The target is a cytosolic protein from Staphylococcus, or possibly one domain of it: MYFEQGAVVRHKFKVDGFEFMREIAREDDHISILVSTVNNVYVTKTAVASLSDIETAEEIIKQDIYTFIEEQTDELDKIMAYFSKGWG

The starting binder is a nanobody: QVQLQESGGGLVQPGGSLRLSCAASGFTFSDYSMRWYRQAPGEEREFVAFITRKGRYTNYADSVKGRFTISRDNGKNTLYLQMNSLKPEDTAVYFCVARDPNYGLSWGQGTQVTVSS

Structure prediction before any mutation:
Amino acid sequence: MYFEQGAVVRHKFKVDGFEFMREIAREDDHISILVSTVNNVYVTKTAVASLSDIETAEEIIKQDIYTFIEEQTDELDKIMAYFSKGWG
Amino acid sequence: QVQLQESGGGLVQPGGSLRLSCAASGFTFSDYSMRWYRQAPGEEREFVAFITRKGRYTNYADSVKGRFTISRDNGKNTLYLQMNSLKPEDTAVYFCVARDPNYGLSWGQGTQVTVSS
């Protein structure tokens, strides 16, 4: 097991076609979970006391990821609407 | 200060329907993703449904998929849960929950739903 104090595990994953990076780090008295895009744009961060609490944290993280995706899609829709209006 | 007040709970027969409402105040409701959780006596809180800030995405616990619908009206600062085909195992206190990524979760007081013959 490679998850000793100071250890960091990173892996890519997809949600709804968007790519993210999950970074799980063992700190002194907690585990931190950071999610960002593959281009290092911040999405969410949380902490759990132990590995047994990760399942509960996954639900909140998933919800935060969907909130982020909506925000990005909304911004893209605004940009596309601007360029589609005929320059007025 | 985040304030959430659920309503619409009650006693209903199996197979019946019920619509829960959650009135939000003290914050900008449209900036918050929202959820319903429930807790049966002697059990831990259970995720029920989730909706994003503008409602583009929703997600449900497997146990309620196809029977429950989460929705929101940002003009009225109100979250809804439409519950159809209710079963005795849906009996619980239902909580409205707001998520602020900076401040965690804020919980309402809950409303009792009882599904019994």
């Amino acid at each position: 097991m490679y998850f000793e104090q100071g250890a960091v595990v990173r892996h890519k994953f997809k949600v709804d076609g968007f790519e993210f990076m999950r970074e799980i780090a063992r700190e002194d008295d907690h585990i931190s979970i950071l999610v960002s895009t593959v281009n290092n744009v911040y999405v969410t961060k949380t902490a759990v006391a132990s590995l047994s609490d990760i399942e509960t944290a996954e639900e909140i993280i998933k919800q935060d990821i969907y909130t982020f995706i909506e925000e990005q899609t909304d911004e893209l829709d605004k940009i596309m609407a601007y360029f589609s209006k005929g320059w007025g | 200060q985040v304030q959430l007040q659920e309503s619409g709970g009650g006693l209903v027969q199996p197979g019946g329907s019920l619509r829960l409402s959650c009135a939000a105040s003290g914050f900008t409701f449209s900036d918050y993703s929202m959820r319903w959780y429930r807790q049966a006596p002697g059990e831990e809180r259970e995720f029920v449904a989730f909706i994003t800030r503008k409602g583009r995405y929703t997600n449900y616990a497997d146990s309620v998929k196809g029977r429950f619908t989460i929705s929101r009206d940002n003009g009225k600062n109100t979250l809804y849960l439409q519950m159809n085909s209710l079963k005795p195992e849906d009996t619980a206190v239902y909580f409205c929950v707001a998520r602020d990524p900076n401040y965690g979760l804020s919980w309402g007081q809950g409303t009792q739903v009882t599904v019994s013959s």

The site is a largely helical, acid-rich surface running from target E59 to D77, with D16 on a nearby loop. The nanobody meets it mainly through CDR2, helped by CDR1, CDR3 and framework residue F47. Numbering is sequential along each chain, with no antibody scheme applied.

All structures and outcomes here are a model's predictions, plausible but untested by experiment. Each design mutates the current lead, meaning the best binder so far, and is compared with it.

## Design 1: positions 35, 52 and 57

Do R35→L, T52→V and Y57→F bring a gain, a loss or no change in predicted binding? A large loss. In the starting binder, CDR1's R35 hydrogen-bonds to target Q63, while in CDR2, T52 hydrogen-bonds to target E70 and Y57 rests against Y66, I69 and E70. Every replacement removes a polar group, which may matter on so polar a surface. The model cannot place this variant reliably.

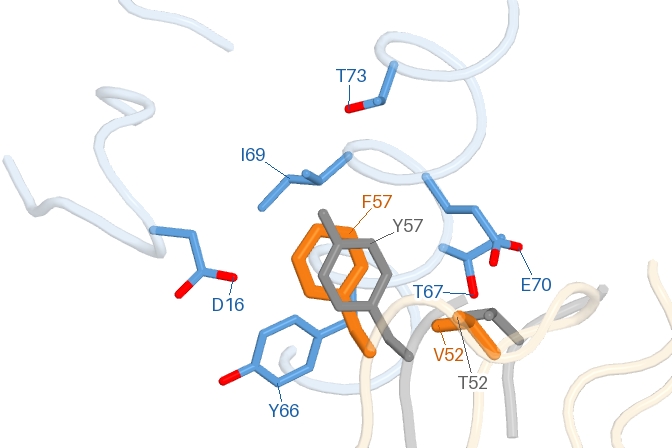
Y57→F and T52→V near target Y66, I69 and E70, with old side chains gray, new ones orange and target residues blue. Throughout, dashed lines are the polar contacts of just the one model drawn; the description keeps to bonds found in a majority of the models.

## Design 2: positions 35, 57 and 99

Is binding lost with R35→N, Y57→M and R99→Q? Yes, predicted binding declines sharply. Glutamine cannot reproduce the salt bridge from CDR3's R99 to target D64, and methionine lacks the flat ring that Y57 offers target Y66. No dependable complex emerges, and the mutations' separate effects are unknown.

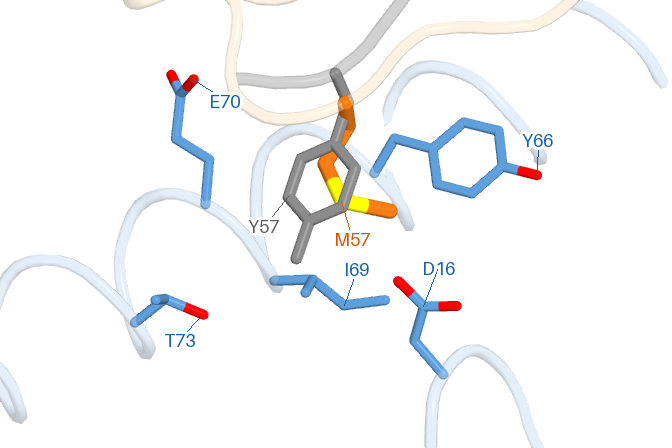
Y57→M near target Y66, I69 and E70.

## Design 3: positions 35, 50 and 55

Is the variant with R35→T, F50→L and G55→H predicted to be the better binder? No, far worse. It shortens the side chain reaching target Q63, removes the CDR2 ring lying against Q63 and Y66, and adds bulk where the binder's backbone bonds to E70. Any of these could hurt, and the new arrangement is uncertain.

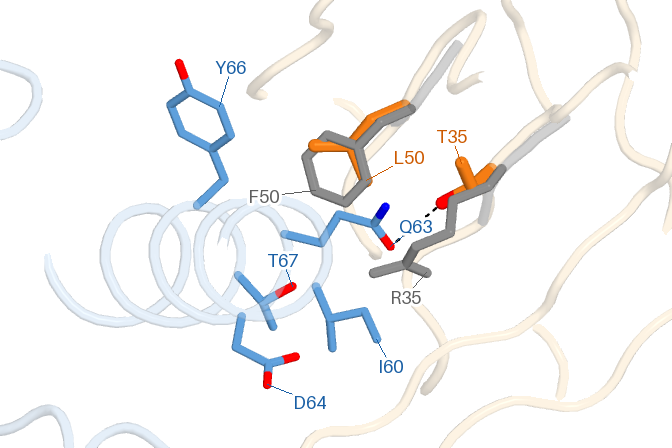
F50→L and R35→T near target Q63 and Y66.

## Design 4: position 53

How does R53→P rate as a change to binding? Beneficial, the model predicts. Proline keeps this CDR2 position against target T67 but gives up the salt bridge to E71 and the backbone hydrogen bond to E70. Binder K54 also loses its packing against target D74. These losses do not explain a gain, though proline may stiffen the loop in a useful shape. This design becomes the current lead.

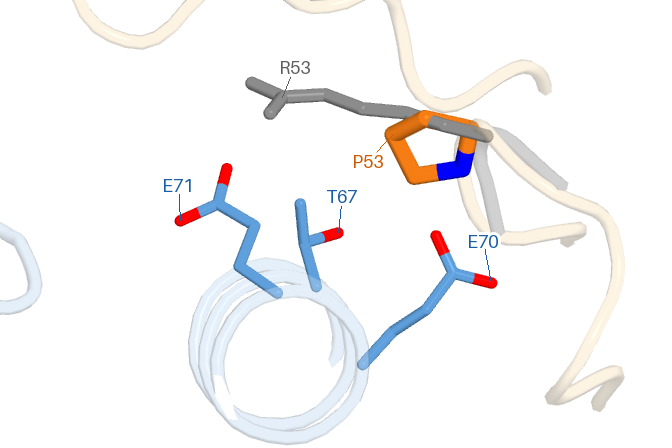
R53→P near target T67, E70 and E71.

## Design 5: positions 50, 53 and 99

True or false: with F50→M, P53→L and R99→F, the binder is predicted to hold the target less well than the current lead? True, and by a wide margin. The ring against target Q63, the proline against T67 and the charge paired with D64 all go at once. The model finds no convincing fit for their hydrophobic replacements.

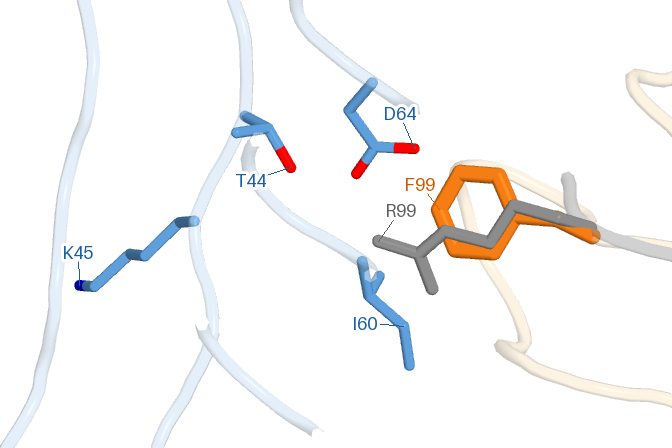
R99→F near target I60 and D64, with the variant laid onto the earlier design's pose.

## Design 6: position 53

Could you say whether P53→D improves affinity? It does not: predicted affinity drops steeply. The binder regains a backbone hydrogen bond to target E70, but loses the T67 contact and sets a negative charge beside E70 and E71. Repulsion probably outweighs the recovered bond.

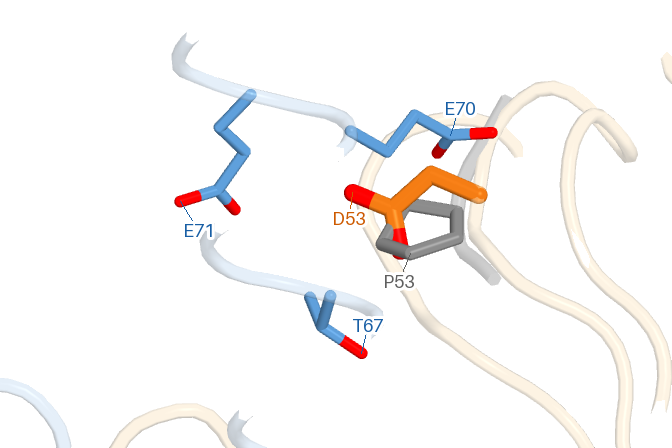
P53→D near target T67, E70 and E71.

## Design 7: positions 33, 54 and 105

Are S33→W, K54→R and L105→A a gain, a loss or neutral? A large predicted loss. CDR1's S33 only grazes target T67, K54 lies against E70, and CDR3's L105 covers I60. Tryptophan may crowd the interface and alanine may leave I60 uncovered, but the modelled complex is too uncertain to tell.

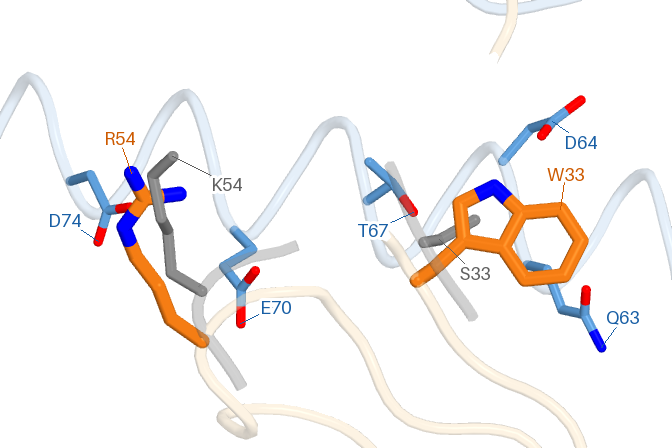
K54→R and S33→W near target Q63, T67, E70 and D74.

## Design 8: positions 50 and 55

Is binding lost with F50→W and G55→S? No, it is predicted to improve. Where F50 touches only target Q63, W50 spreads across K62, Q63 and Y66, and its ring NH can account for a new hydrogen bond to E59. S55 keeps glycine's backbone bond to E70. CDR1 also engages further, with S33 and the M34 backbone meeting target Q63, and R35 meeting I60.

The contacts point toward tryptophan, although neither mutation is tested alone. Both carry forward into the new lead.

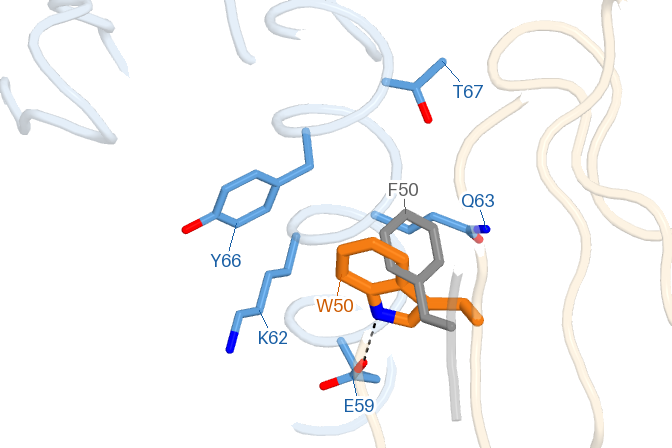
F50→W near target E59, K62, Q63 and Y66.

## Design 9: position 59

Does N59→W make the better binder? No, the two are predicted to be comparable. Binder N59, in CDR2, only brushes target E59 and K62. Tryptophan settles against K62, but extra bulk at this margin appears to add little. The current lead keeps N59.

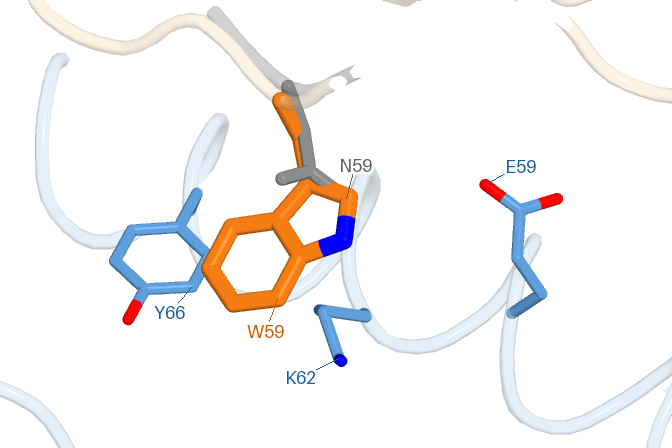
N59→W near target E59, K62 and Y66.

## Design 10: positions 33 and 35

How should S33→V and R35→D be rated? Harmful, according to the prediction. Valine still touches target Q63 but cannot make serine's hydrogen bond to T67. Aspartate keeps a bond to Q63, loses I60 and brings negative charge toward an acidic helix. The backbones of binder M34 and I51 also let go of Q63. Added contacts from W50 to target E59 and from Y57 to target D16 apparently fail to compensate.

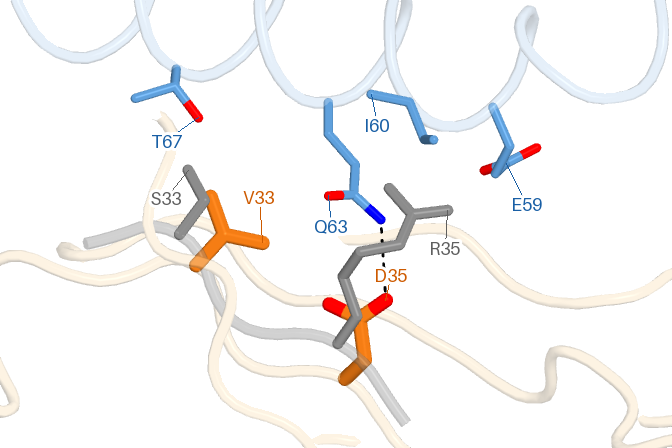
R35→D and S33→V near target I60, Q63 and T67.

## Design 11: positions 50, 51 and 59

True or false: W50→I, I51→L and N59→V weaken predicted binding? True, greatly. Isoleucine has neither the reach of W50 across target K62, Q63 and Y66 nor its hydrogen bond to E59. That is a plausible cause, but I51, whose backbone bonds to target Q63, changes too, as does the peripheral N59. The variant's position on the target is unresolved.

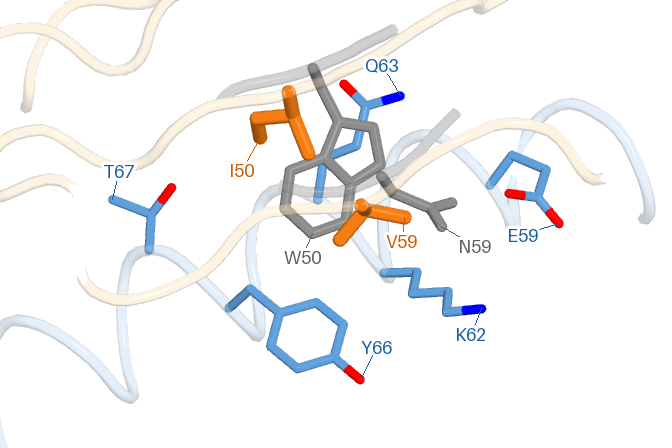
W50→I and N59→V near target E59, K62, Q63 and Y66.

## Design 12: positions 35, 51 and 52

Would you expect R35→Y, I51→S and T52→L to improve affinity? The model predicts a steep drop. Binder T52 fits against target Y66 and T67 while hydrogen-bonding to E70, and leucine is larger and has no hydroxyl. The other mutations alter residues that bond to target Q63. With no trustworthy complex, the blame cannot be divided.

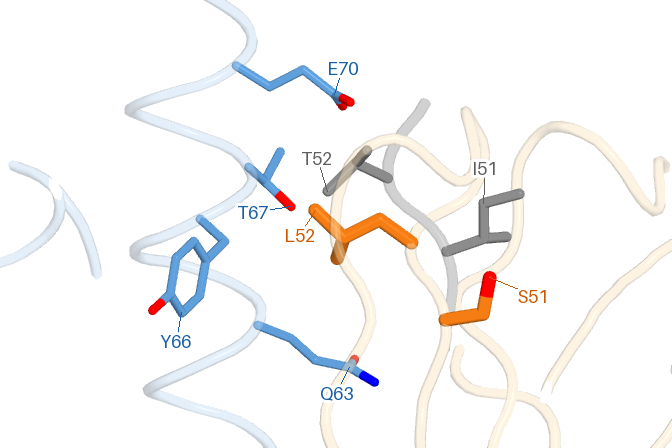
T52→L and I51→S near target Q63, Y66, T67 and E70.

## Design 13: positions 50, 53 and 54

Gain, loss or neutral: what do W50→F, P53→K and K54→R give? A loss in predicted binding. K53 and R54 form salt bridges with target E71 and D74, but F50 gives up E59 and K62. The CDR1 contacts gained in design 8 disappear although S55 remains, which suggests that W50 supports them. Added salt bridges seem unable to offset losing the tryptophan and proline together.

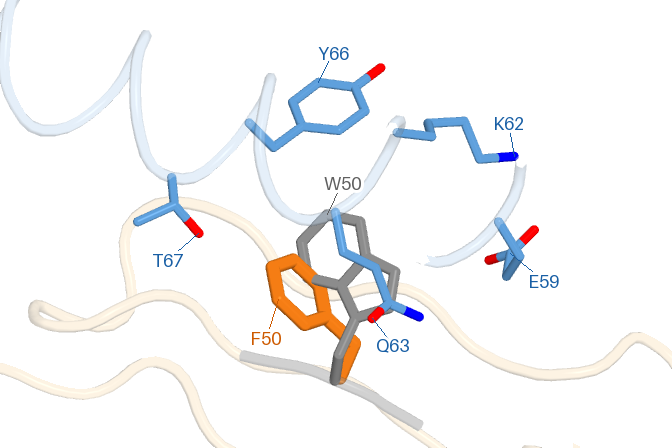
W50→F near target E59, K62, Q63 and Y66.

## Design 14: positions 33, 35 and 54

Is binding lost with S33→K, R35→N and K54→H? No, the model predicts a gain. K33 trades serine's hydrogen bond to target T67 for a salt bridge with D64, while lying along Q63 and T67. N35 leaves I60 but keeps the bond to Q63. H54 retains the E70 contacts and adds a hydrogen bond to D74.

Elsewhere, binder R56 gains a salt bridge to target D74, and R99 gains hydrogen bonds to Q63 and the I60 backbone. The credit belongs to the combination, which becomes the current lead.

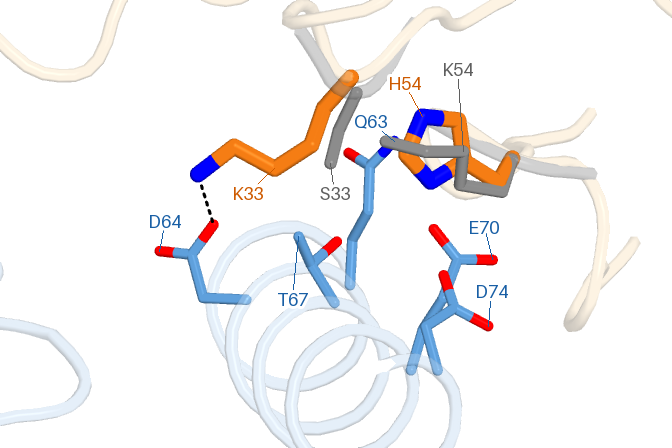
K54→H and S33→K near target Q63, D64, T67, E70 and D74.

## Design 15: position 54

Is the H54→K variant predicted to be the better binder? No, about the same. Lysine turns the hydrogen bond with target D74 into a salt bridge, but sits near positive target K78, and binder R56 loses its own bridge to D74. These effects may cancel. H54 stays, though the tie suggests that the previous gain owes more to positions 33 and 35.

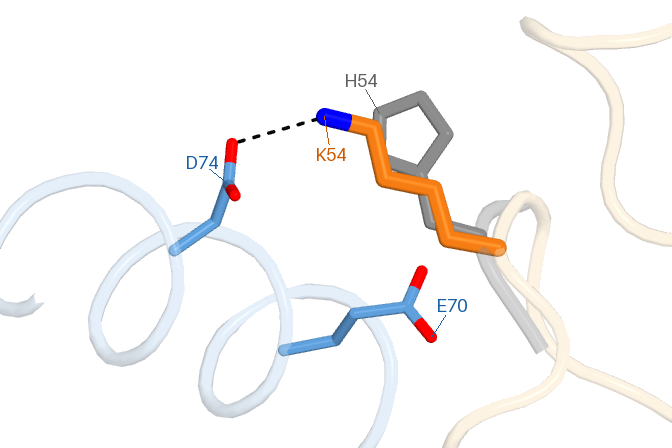
H54→K near target E70 and D74.

## Design 16: positions 50 and 99

How do W50→Q and R99→I rate? Very harmful, the model predicts. Glutamine cannot match the ring that spans target E59, K62, Q63 and Y66. Isoleucine cannot supply arginine's salt bridge to D64 or its hydrogen bonds to Q63 and the I60 backbone. No reliable binding arrangement is found.

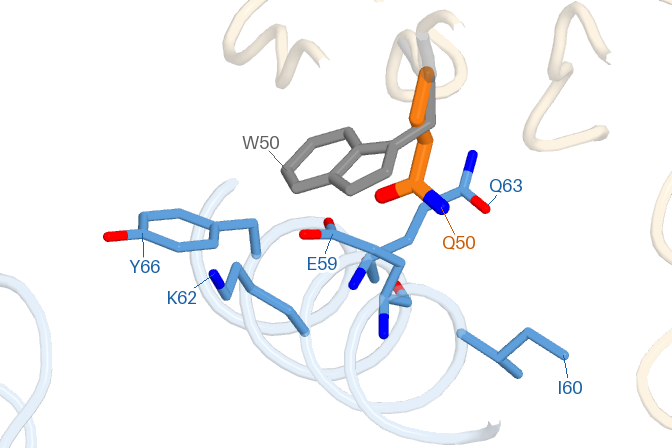
W50→Q near target E59, K62, Q63 and Y66, with the variant laid onto the earlier design's pose.

## Design 17: positions 55, 57 and 99

True or false: with S55→L, Y57→W and R99→I, predicted binding falls below the current lead's? True, far below. R99's polar contacts go again, along with the hydroxyl of Y57, which in the lead hydrogen-bonds to target D16. Larger side chains at 55 and 57 may also crowd the loop around target E70, but the model cannot settle on a placement.

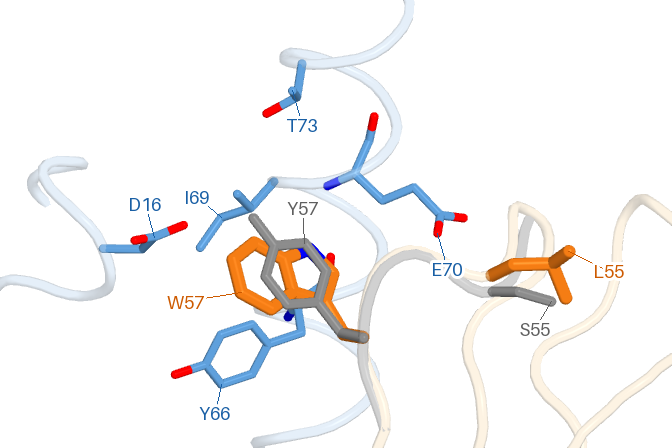
Y57→W and S55→L near target D16, Y66, I69 and E70, with the variant laid onto the earlier design's pose.

## Design 18: positions 33 and 56

Can you tell whether K33→E and R56→N improve affinity? They lower predicted affinity severely. E33 gains a hydrogen bond to target T67 but faces D64 with a like charge. In CDR2, N56 holds on to target E70 yet loses T73 and the salt bridges to D74 and D77. Binder H54 and R99 also lose hydrogen bonds, while P101 gains contact with target D64. Both charge changes probably suit this acidic surface poorly.

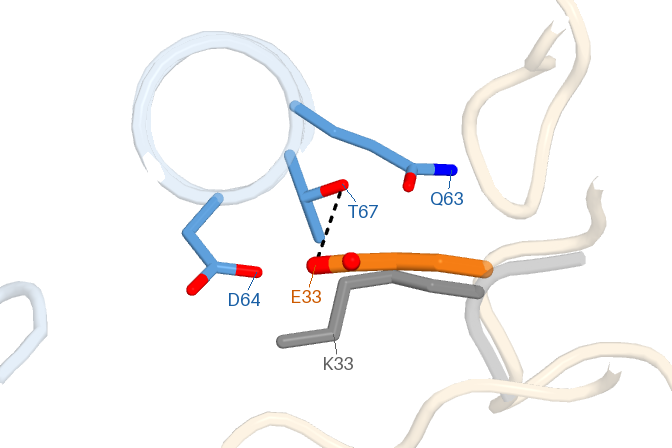
K33→E near target Q63, D64 and T67.

## Design 19: position 56

Is R56→Q a gain, a loss or neutral? A large loss in predicted binding. Arginine lies along target E70 and T73 and pairs with D74 and D77, whereas glutamine makes no lasting contact. The binder shifts, breaking the bonds from H54 to target D74 and from the S55 backbone to E70. This single mutation suggests that R56 anchors the loop.

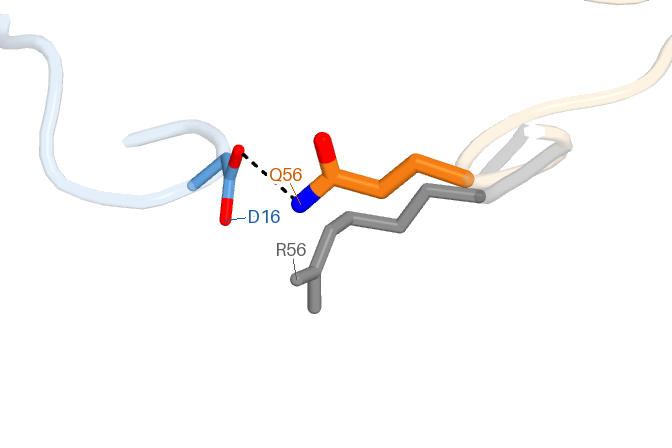
R56→Q with target D16, showing the old binder laid onto the new pose.

## What this target wants

The best binder is design 14, carrying S33→K, R35→N, F50→W, R53→P, K54→H and G55→S. It is predicted to bind far better than the start, with a confidently modelled interface.

Its sequence is: QVQLQESGGGLVQPGGSLRLSCAASGFTFSDYKMNWYRQAPGEEREFVAWITPHSRYTNYADSVKGRFTISRDNGKNTLYLQMNSLKPEDTAVYFCVARDPNYGLSWGQGTQVTVSS

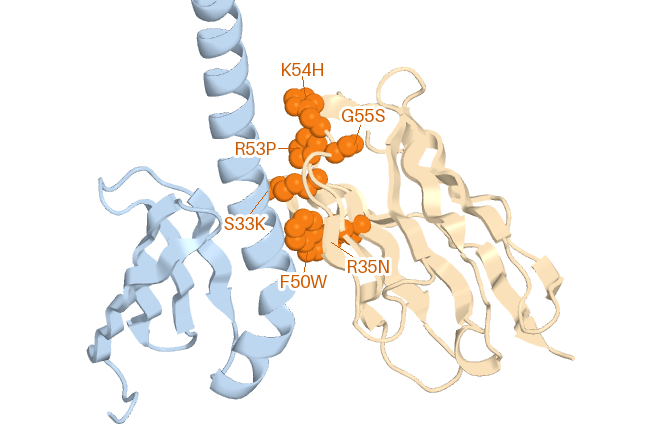
The whole final complex, with the target pale blue, the binder pale orange and side chains that differ from the start as orange spheres.

The predictions favor long, positive side chains facing the target's aspartates. The clearest case is binder R56 at D74 and D77, with K33 and R99 at D64 supported only by combined mutations. They also favor a broad aromatic, W50, over target E59 to Y66, and proline at binder position 53 against T67.

Target Q63 and E70 are hubs for hydrogen bonds. Q63 engages binder N35, R99 and the backbones of M34 and I51, while E70 engages T52 and the backbone from 54 to 56. Binder Y57 covers target Y66 and I69 and reaches D16. Binder position 54 accepts histidine or lysine, and 59 accepts asparagine or tryptophan.

The predictions disfavor acidic residues at binder position 53, and probably at 33 and 35, as well as removing the charge at 56. Combinations that replace W50, T52, Y57 or R99 all fare worse. An extra salt bridge is no guarantee of a gain, and appears most useful when the surrounding contacts are preserved.